# Designing a nanobody against benzoquinone methyltransferase

The surface this nanobody covers on benzoquinone methyltransferase, from Actinomycetes, is built mostly of strands and loops. It offers exposed backbone, small hydroxyl side chains and several hydrophobic patches.

Target sequence: MADASSFTGYDGRFDTIVDSTLFHSMPVESREGYLQSIVRAAAPGASYFVLVFDRAAIPEGPINAVTEDELRAAVSKYWIIDEIKPARLYARFPAGFAGMPALLDIREEPNGLQSIGGWLLSAHLG

Starting nanobody: QVQLQESGGGLVQPGGSLRLSCAASGTSDPLIALGWYRQAPGKERELVASIDNYLIEVYAESVEGRFTISRDNVKNTLYLQMNSLKPEDTAMYYCRDQLRNSWGQGTQVTVSS

Co-folded model of the target and the binder:
Amino acid sequence: MADASSFTGYDGRFDTIVDSTLFHSMPVESREGYLQSIVRAAAPGASYFVLVFDRAAIPEGPINAVTEDELRAAVSKYWIIDEIKPARLYARFPAGFAGMPALLDIREEPNGLQSIGGWLLSAHLG
Amino acid sequence: QVQLQESGGGLVQPGGSLRLSCAASGTSDPLIALGWYRQAPGKERELVASIDNYLIEVYAESVEGRFTISRDNVKNTLYLQMNSLKPEDTAMYYCRDQLRNSWGQGTQVTVSS
Repeated sequence: MADASSFTGYDGRFDTIVDSTLFHSMPVESREGYLQSIVRAAAPGASYFVLVFDRAAIPEGPINAVTEDELRAAVSKYWIIDEIKPARLYARFPAGFAGMPALLDIREEPNGLQSIGGWLLSAHLG
Repeated sequence: QVQLQESGGGLVQPGGSLRLSCAASGTSDPLIALGWYRQAPGKERELVASIDNYLIEVYAESVEGRFTISRDNVKNTLYLQMNSLKPEDTAMYYCRDQLRNSWGQGTQVTVSS
């Protein structure tokens, strides 16, 4: 096994950590503890990637989407940010999802999926 | 702590279908965010799909419309329905508990004529 998710880094630490949809799923107050824990688990020079919903696309409801500034402020405490760029998340929301009326920036895609605005952050440990 | 075991891989022709399963055990705590990842020979491991505790599904562009992720919280099992398979879907597929950064051992999917 090699690449982004390897457990074979230094002292069993991770060379790469990927956060797909986790960052907006946890309580905001838990972000600091989470970020501290992944830094403790990271190998020297590790990479960190975050894919997360944009607050502009999901302004209300139970999803803790982020602005670019919020994402940068949280992550930069622990990681050297290489890039934050707009991204599309190809998502399907469950029937009756309570947050649907507040969703903005939804596009219908072929094949019945929807895409919604988000951020893709890349960073590394200095 | 959490133990993850994938199954359902195999050899299939282009255009075919497979359903992968991932059984989770070793925890009574809720699983918040689960995902399927894949790694082809010589390539980086990449996200295929994820599903969170709100049941919002997110897909890689390369599989959108062809793959469906789902979870059964009663059985603590994660699934990936793969339809319209292409040779480029050939890879080792891994399930992941994203909060705990725990991985299964993987199940091989080979799409070949």

All structures and shifts in binding described here come from computation, not experiment. Residues are numbered sequentially along each chain, without an antibody numbering scheme.

At the start, the binder's CDR2 pairs backbone to backbone with target Y90 and R92, hydrogen-bonds to target T21 and S25, and covers a hydrophobic patch around target I63 and F93. CDR3 reaches the backbone of target V18 and S20. Each round makes swaps in the parent sequence, meaning the best binder so far, and is judged against it.

## Round 1: Y54L and E57F

What happens when CDR2 takes Y54L and E57F?

Result: The variant underperforms badly in silico, and no reliable pose emerges. In the parent, binder Y54 rests on target P62 and I63, while binder E57 makes a backbone hydrogen bond and a salt bridge with target R92. Phenylalanine cannot form that bridge and leucine offers less surface than tyrosine, so either swap could be responsible.

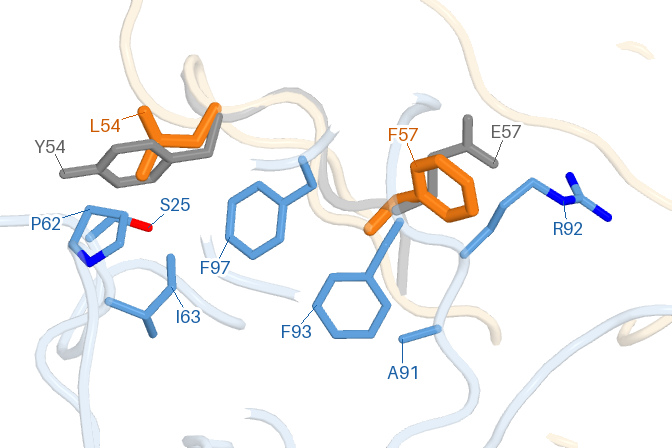
E57F and Y54L laid onto the parent's pose, with old side chains gray, new ones orange, and target residues including P62, I63 and R92 blue. The close-ups each come from a single predicted structure, whose polar contacts are dashed; the description keeps to bonds found in a majority of the models.

## Round 2: E57V and Q98L

How does the binder fare with E57V in CDR2 and Q98L in CDR3?

Result: It is expected to be a much weaker binder and cannot be placed with confidence. Valine removes the charge that pairs with target R92, and leucine lacks the amide of binder Q98, a residue that hydrogen-bonds to the backbone of target S20. Both sites may prefer polar side chains, though neither is tested alone.

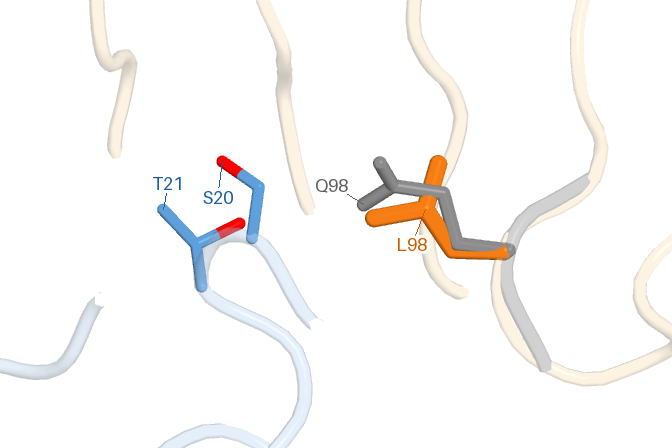
Q98L laid onto the parent's pose beside target S20 and T21.

## Round 3: L31P and A33V

What do L31P and A33V do in CDR1?

Result: Predicted affinity is about unchanged, so the parent sequence stays. Binder position 31 has no lasting target contact as either residue. Valine at 33 sits against target L22, which alanine only grazes, and the pose shifts, with binder Y54 now reaching target F97. The added packing brings no net benefit in this pairing.

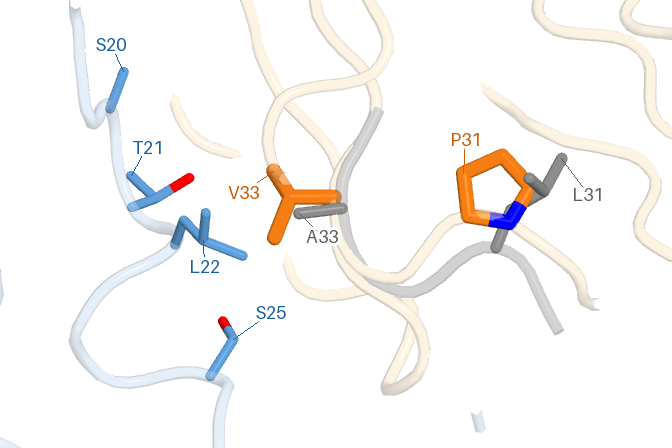
A33V and L31P with target S20, T21, L22 and S25.

## Round 4: L55R and V58F

Do the CDR2 swaps L55R and V58F help or hurt?

Result: The pair is expected to reduce affinity. Arginine at 55 keeps leucine's contact with target P94. Phenylalanine at 58 extends beyond target T21 to H24, F53, L89 and A91, but binder I56 loses target F53 and I63. The ring may gain its contacts by crowding out a neighbour.

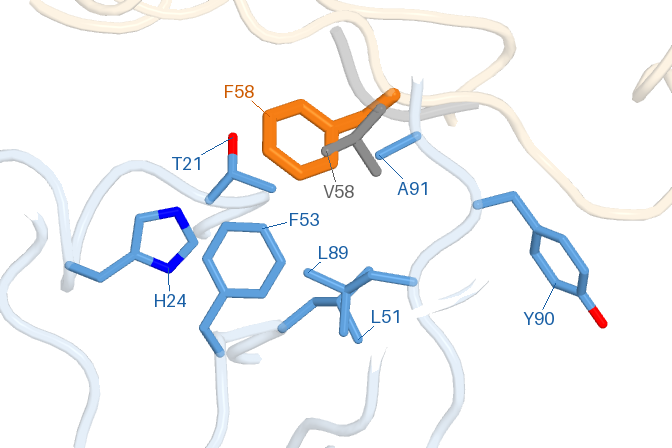
V58F among target T21, H24, F53, L89 and A91.

## Round 5: A33V, N53Q and L99Q

What follows from one swap in each CDR: A33V, N53Q and L99Q?

Result: The variant outperforms in silico and becomes the parent sequence. All three old residues only brush the target. Now binder V33 and Q99 lie against target L22, and binder Q53 hydrogen-bonds to the backbone of target S25, perhaps thanks to its extra methylene. The pose shifts and binder Y54 gains target F97. Since A33V brings no gain in round 3, the glutamines may matter, but no swap is isolated.

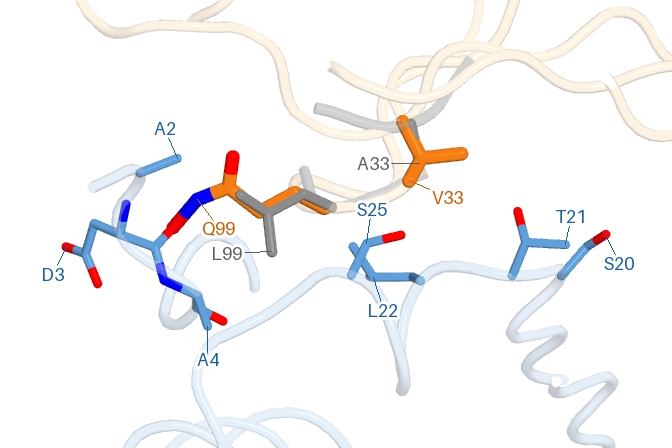
L99Q and A33V near target A4, L22 and S25.

## Round 6: Q98E, Q99E and R100H

How does a more acidic CDR3, with Q98E, Q99E and R100H, compare?

Result: It performs about level with the parent in silico and is not kept. Binder position 98 trades its hydrogen bond to target S20 for contact with target L22, which position 99 still touches. H100 loses arginine's faint contacts. In the shifted pose, binder Y37 hydrogen-bonds to target S20, so gains and losses may cancel.

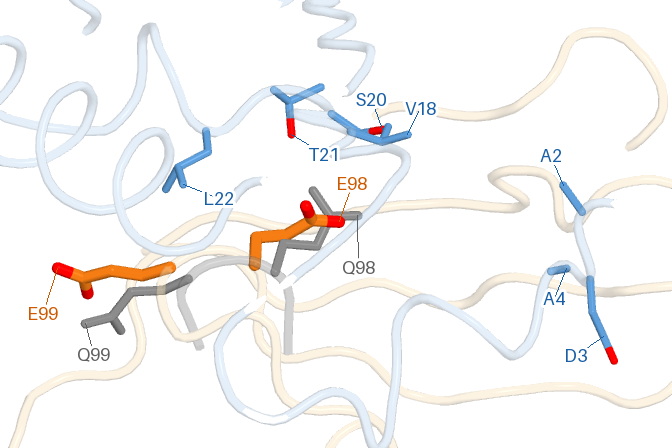
Q98E and Q99E near target A4, S20 and L22.

## Round 7: P30N and Q98E

What if Q98E comes with the CDR1 swap P30N?

Result: This combination is expected to enhance affinity, and both swaps are carried forward. Binder E98 lies against target S20 and L22, binder Y37 gains a hydrogen bond to target S20, and binder N101 meets target Y10. Position 30 has no stable contact before or after, so any contribution is probably indirect, perhaps through loop shape. Q98E also appears in the neutral round 6, so it cannot take sole credit.

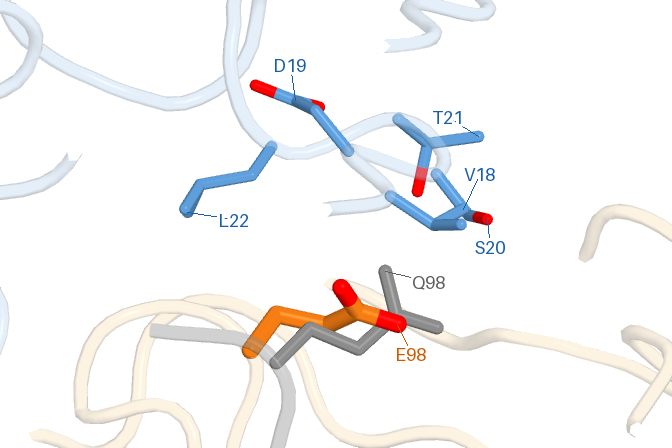
Q98E beside target V18, D19, S20, T21 and L22.

## Round 8: D52N and R96L

What is the effect of removing two charges with D52N in CDR2 and R96L in CDR3?

Result: The variant is expected to be a stronger binder and becomes the parent sequence. Binder D52 by now only skims target S25 and I63, whereas asparagine both hydrogen-bonds to S25 and rests against it. Leucine at 96 gives up a hydrogen bond to the backbone of target V18, yet binder Y37 gains contact with V18. Binder I32 and Q1 also reach target L22 and Y10, respectively. Neutral side chains may be easier to bury here, letting the surfaces settle together.

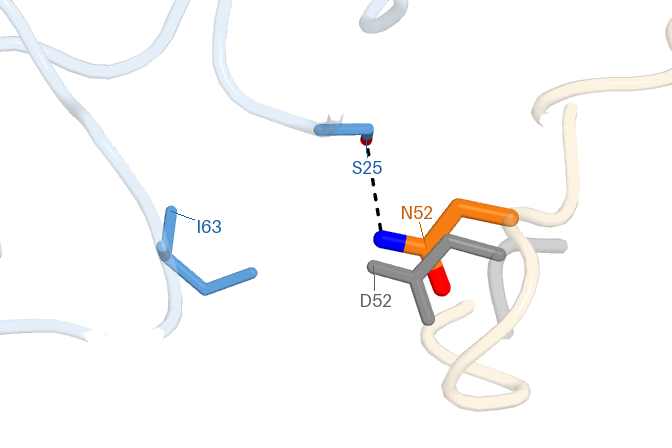
D52N with target S25 and I63.

## Round 9: S50G, N52S and I56L

How does CDR2 respond to S50G, N52S and I56L?

Result: A large drop in affinity is predicted. Glycine loses the hydrogen bond to target T21, and serine at 52 hardly reaches target S25. Leucine at 56 keeps target F93 but exchanges I63 and F97 for F53. The pose shifts, and binder Q53 and Y54 lose contacts too, suggesting that the whole loop is unsettled.

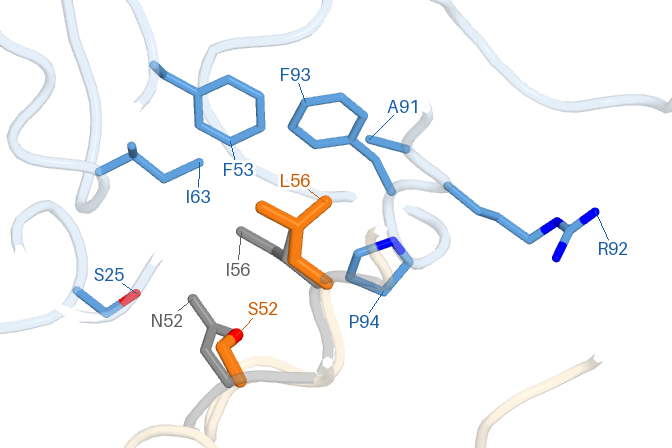
I56L and N52S near target S25, F53, I63 and F93.

## Round 10: V58Y, Y59Q and S102N

Where do V58Y and Y59Q in CDR2, plus S102N in CDR3, leave the design?

Result: It underperforms severely in silico, with no dependable pose. In the parent, binder V58 fits against target T21, L89 and A91, and binder Y59 pairs with the backbone of target Y90 while leaning on R92. Binder S102 is peripheral. As in round 4, an aromatic ring at 58 may be too bulky, though losing the ring at 59 could also matter.

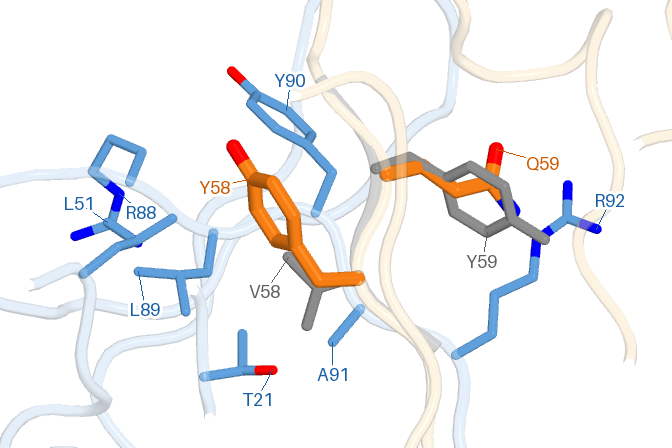
V58Y and Y59Q laid onto the parent's pose near target T21, L89, Y90, A91 and R92.

## Round 11: S50T and R100G

What comes of S50T in CDR2 with R100G in CDR3?

Result: Expected affinity stays about the same, and the parent is retained. Threonine keeps the hydrogen bond to target T21 and adds contact with target S20. Glycine drops arginine's glancing contacts with target F7, Y10 and F14. Binder N52 and N101 each lose an interaction, while binder E98 is no longer close to the like-charged target D19, which may compensate.

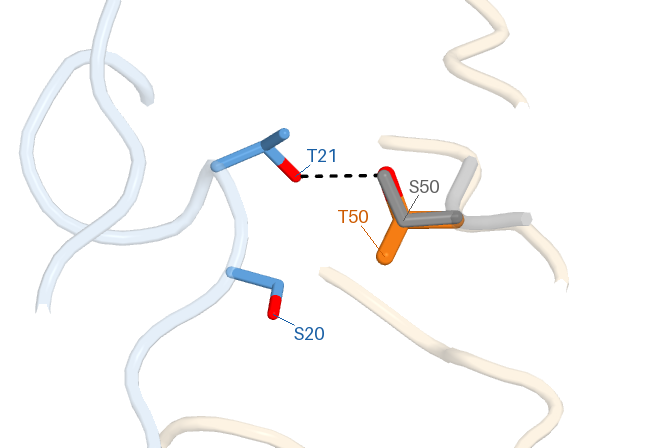
S50T beside target S20 and T21.

## Round 12: S50T and R100D

How does S50T fare alongside the charge reversal R100D?

Result: The variant again roughly matches the parent in silico and is set aside. Threonine behaves as before, and aspartate finds no steady partner. With glycine and aspartate giving similar outcomes, the side chain at binder position 100 appears to matter little.

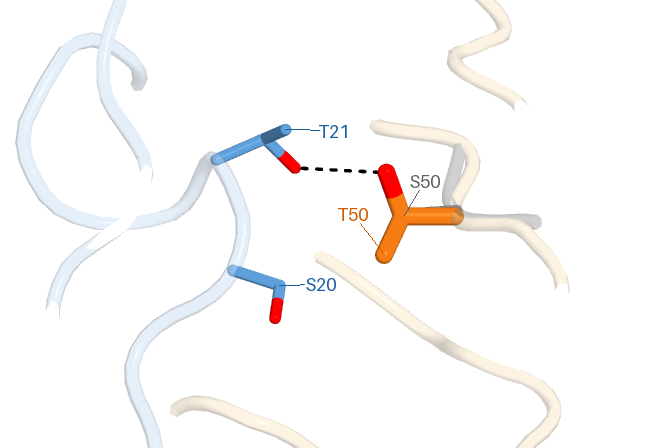
S50T with target S20 and T21.

## Round 13: N52F and Y59I

What do the CDR2 swaps N52F and Y59I bring?

Result: They are expected to reduce affinity sharply, and the binder's placement becomes uncertain. Phenylalanine cannot reproduce asparagine's hydrogen bond to target S25 and may not fit there. Isoleucine could in principle keep the backbone bond to target Y90, but has no ring to lay against target R92.

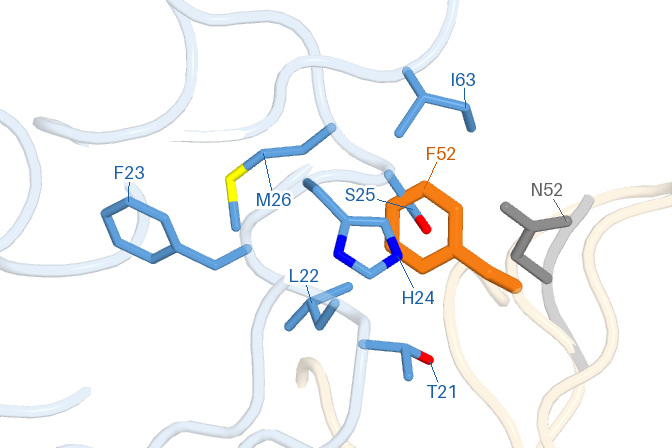
N52F laid onto the parent's pose near target H24, S25 and I63.

## Round 14: V33I and N101G

How do V33I in CDR1 and N101G in CDR3 compare with the parent?

Result: A much weaker binder is expected. Isoleucine keeps target L22 and adds T21. Glycine loses everything binder N101 provides: packing with target F14 and I17, and hydrogen bonds to the backbone of target T16 and V18. Binder Q1, N52 and V58 also lose contacts. The missing asparagine is a plausible cause, but isoleucine may also wedge the surfaces apart.

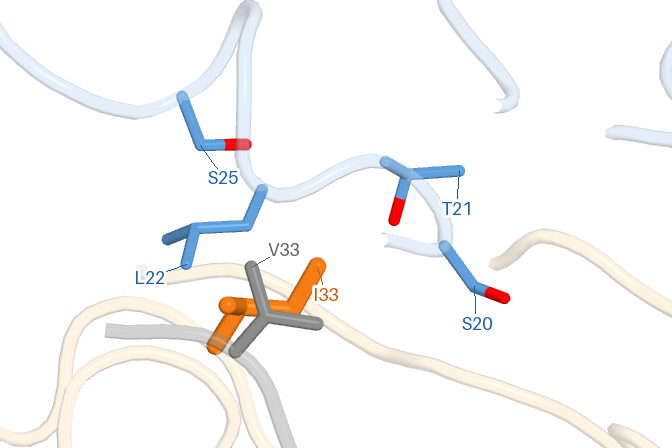
V33I near target S20, T21, L22 and S25.

## Round 15: I32L and E98K

What happens with I32L in CDR1 and E98K in CDR3?

Result: The variant falls far behind in silico and yields no trustworthy pose. In the parent, binder I32 touches target L22 and S25. Binder E98 sits near target D19, so lysine might seem attractive, but the glutamate also hydrogen-bonds to the backbone of target S20 and lies against S20 and L22. Local fit at either position may outweigh charge pairing.

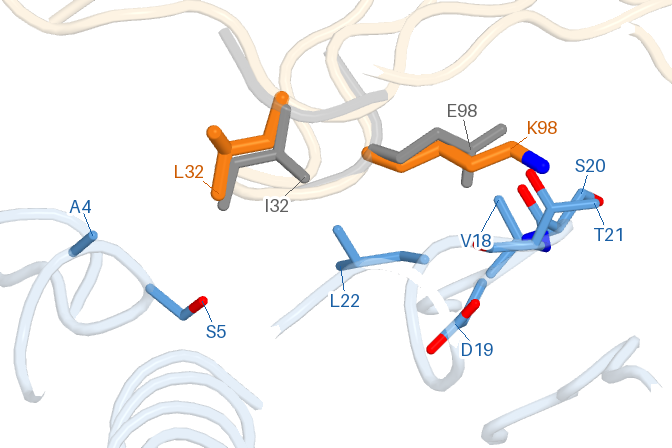
E98K and I32L laid onto the parent's pose near target D19, S20 and L22.

## Round 16: V33P, E57D and R100Q

What is the combined effect of V33P, E57D and R100Q?

Result: These swaps are expected to reduce affinity greatly. Aspartate keeps the backbone bond to target R92 and forms a salt bridge, but loses glutamate's packing there. Proline still touches target L22, yet binder I32 loses target L22 and S25, and binder S50 moves its hydrogen bond from target T21 to S20. Position 100 stays marginal. Proline may distort CDR1, or aspartate may be too short.

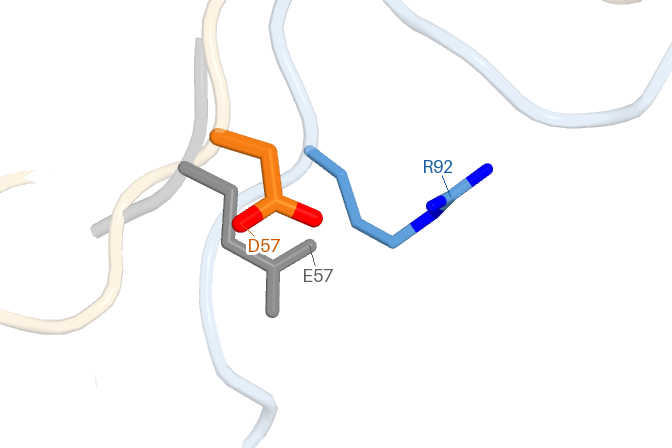
E57D with target R92.

## Round 17: Q53N, N101F and S102W

How does the design do with the reversion Q53N and the CDR3 swaps N101F and S102W?

Result: It underperforms in silico. The shorter binder N53 loses the hydrogen bond to target S25. Phenylalanine at 101 contacts target I17 and I38 but forfeits the bonds to the backbone of target T16 and V18. Tryptophan, like serine, only grazes target Y10, and binder Q1 and W103 lose contacts. Added bulk apparently does not replace the hydrogen bonds.

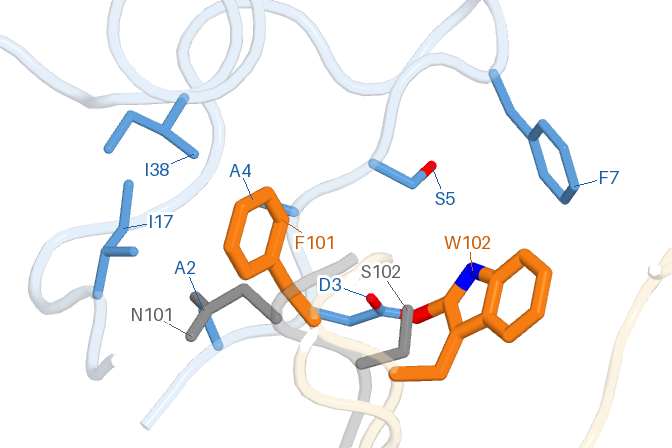
N101F and S102W near target F7, I17 and I38.

## Round 18: V33I and Y59W

What does V33I do when paired with the CDR2 swap Y59W?

Result: The variant is expected to be a far weaker binder. Tryptophan keeps the backbone bond to target Y90 but moves from target R92 to L113, and the pose shifts. Isoleucine again adds target T21, and binder Q1, N52 and V58 lose the same contacts as in round 14. That repetition casts suspicion on V33I without isolating it.

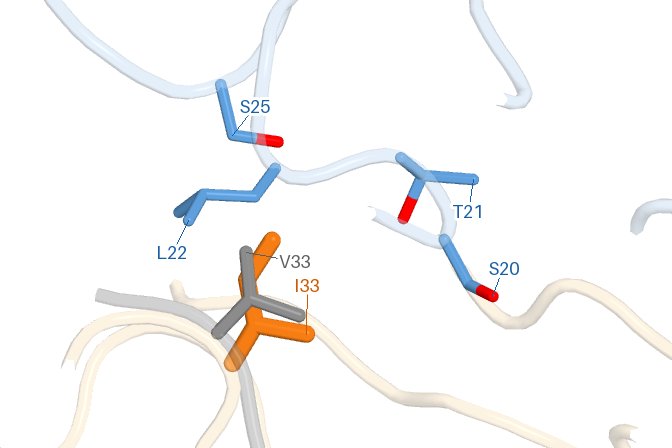
V33I with target S20, T21, L22 and S25.

## What this target wants from a binder

The best design is the one from round 8. It carries P30N, A33V, D52N, N53Q, R96L, Q98E and L99Q, far outperforms the start in silico, and has a confidently predicted interface.

Final sequence: QVQLQESGGGLVQPGGSLRLSCAASGTSDNLIVLGWYRQAPGKERELVASINQYLIEVYAESVEGRFTISRDNVKNTLYLQMNSLKPEDTAMYYCLDEQRNSWGQGTQVTVSS

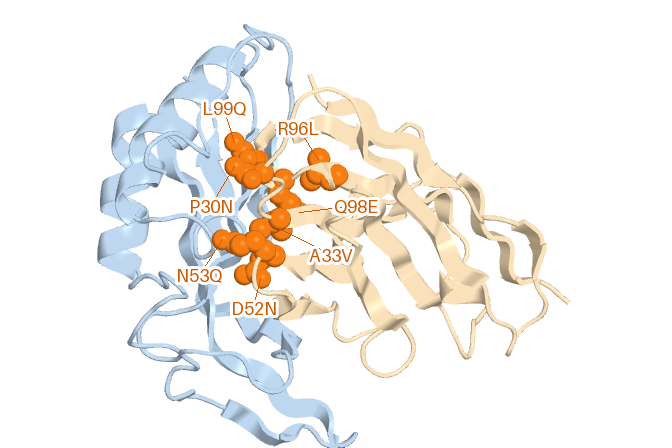
The whole final complex, with the target pale blue, the binder pale orange, and side chains that differ from the start as orange spheres.

The predictions favor a CDR2 that pairs with the backbone of target Y90 and R92, using glutamate at binder position 57, a compact valine at 58 and tyrosine at 59. Beside it, binder Y54, L55 and I56 supply hydrophobic cover for target P62, I63, F93, P94 and F97.

Along target T16 to S25, they favor hydrogen-bonding side chains: a small hydroxyl at binder position 50, amides at 52, 53 and 101, glutamate at 98 and the framework's Y37. Binder I32, V33 and Q99 gather around target L22, while leucine is accepted at binder position 96 and position 100 appears tolerant.

They disfavor designs with aromatics at binder position 52 or 58, hydrophobic or shorter residues at 57, leucine or lysine at 98, isoleucine or proline at 33, or replacements for Y59 and N101. Because these swaps all come in combinations, each warning is an inference about its position.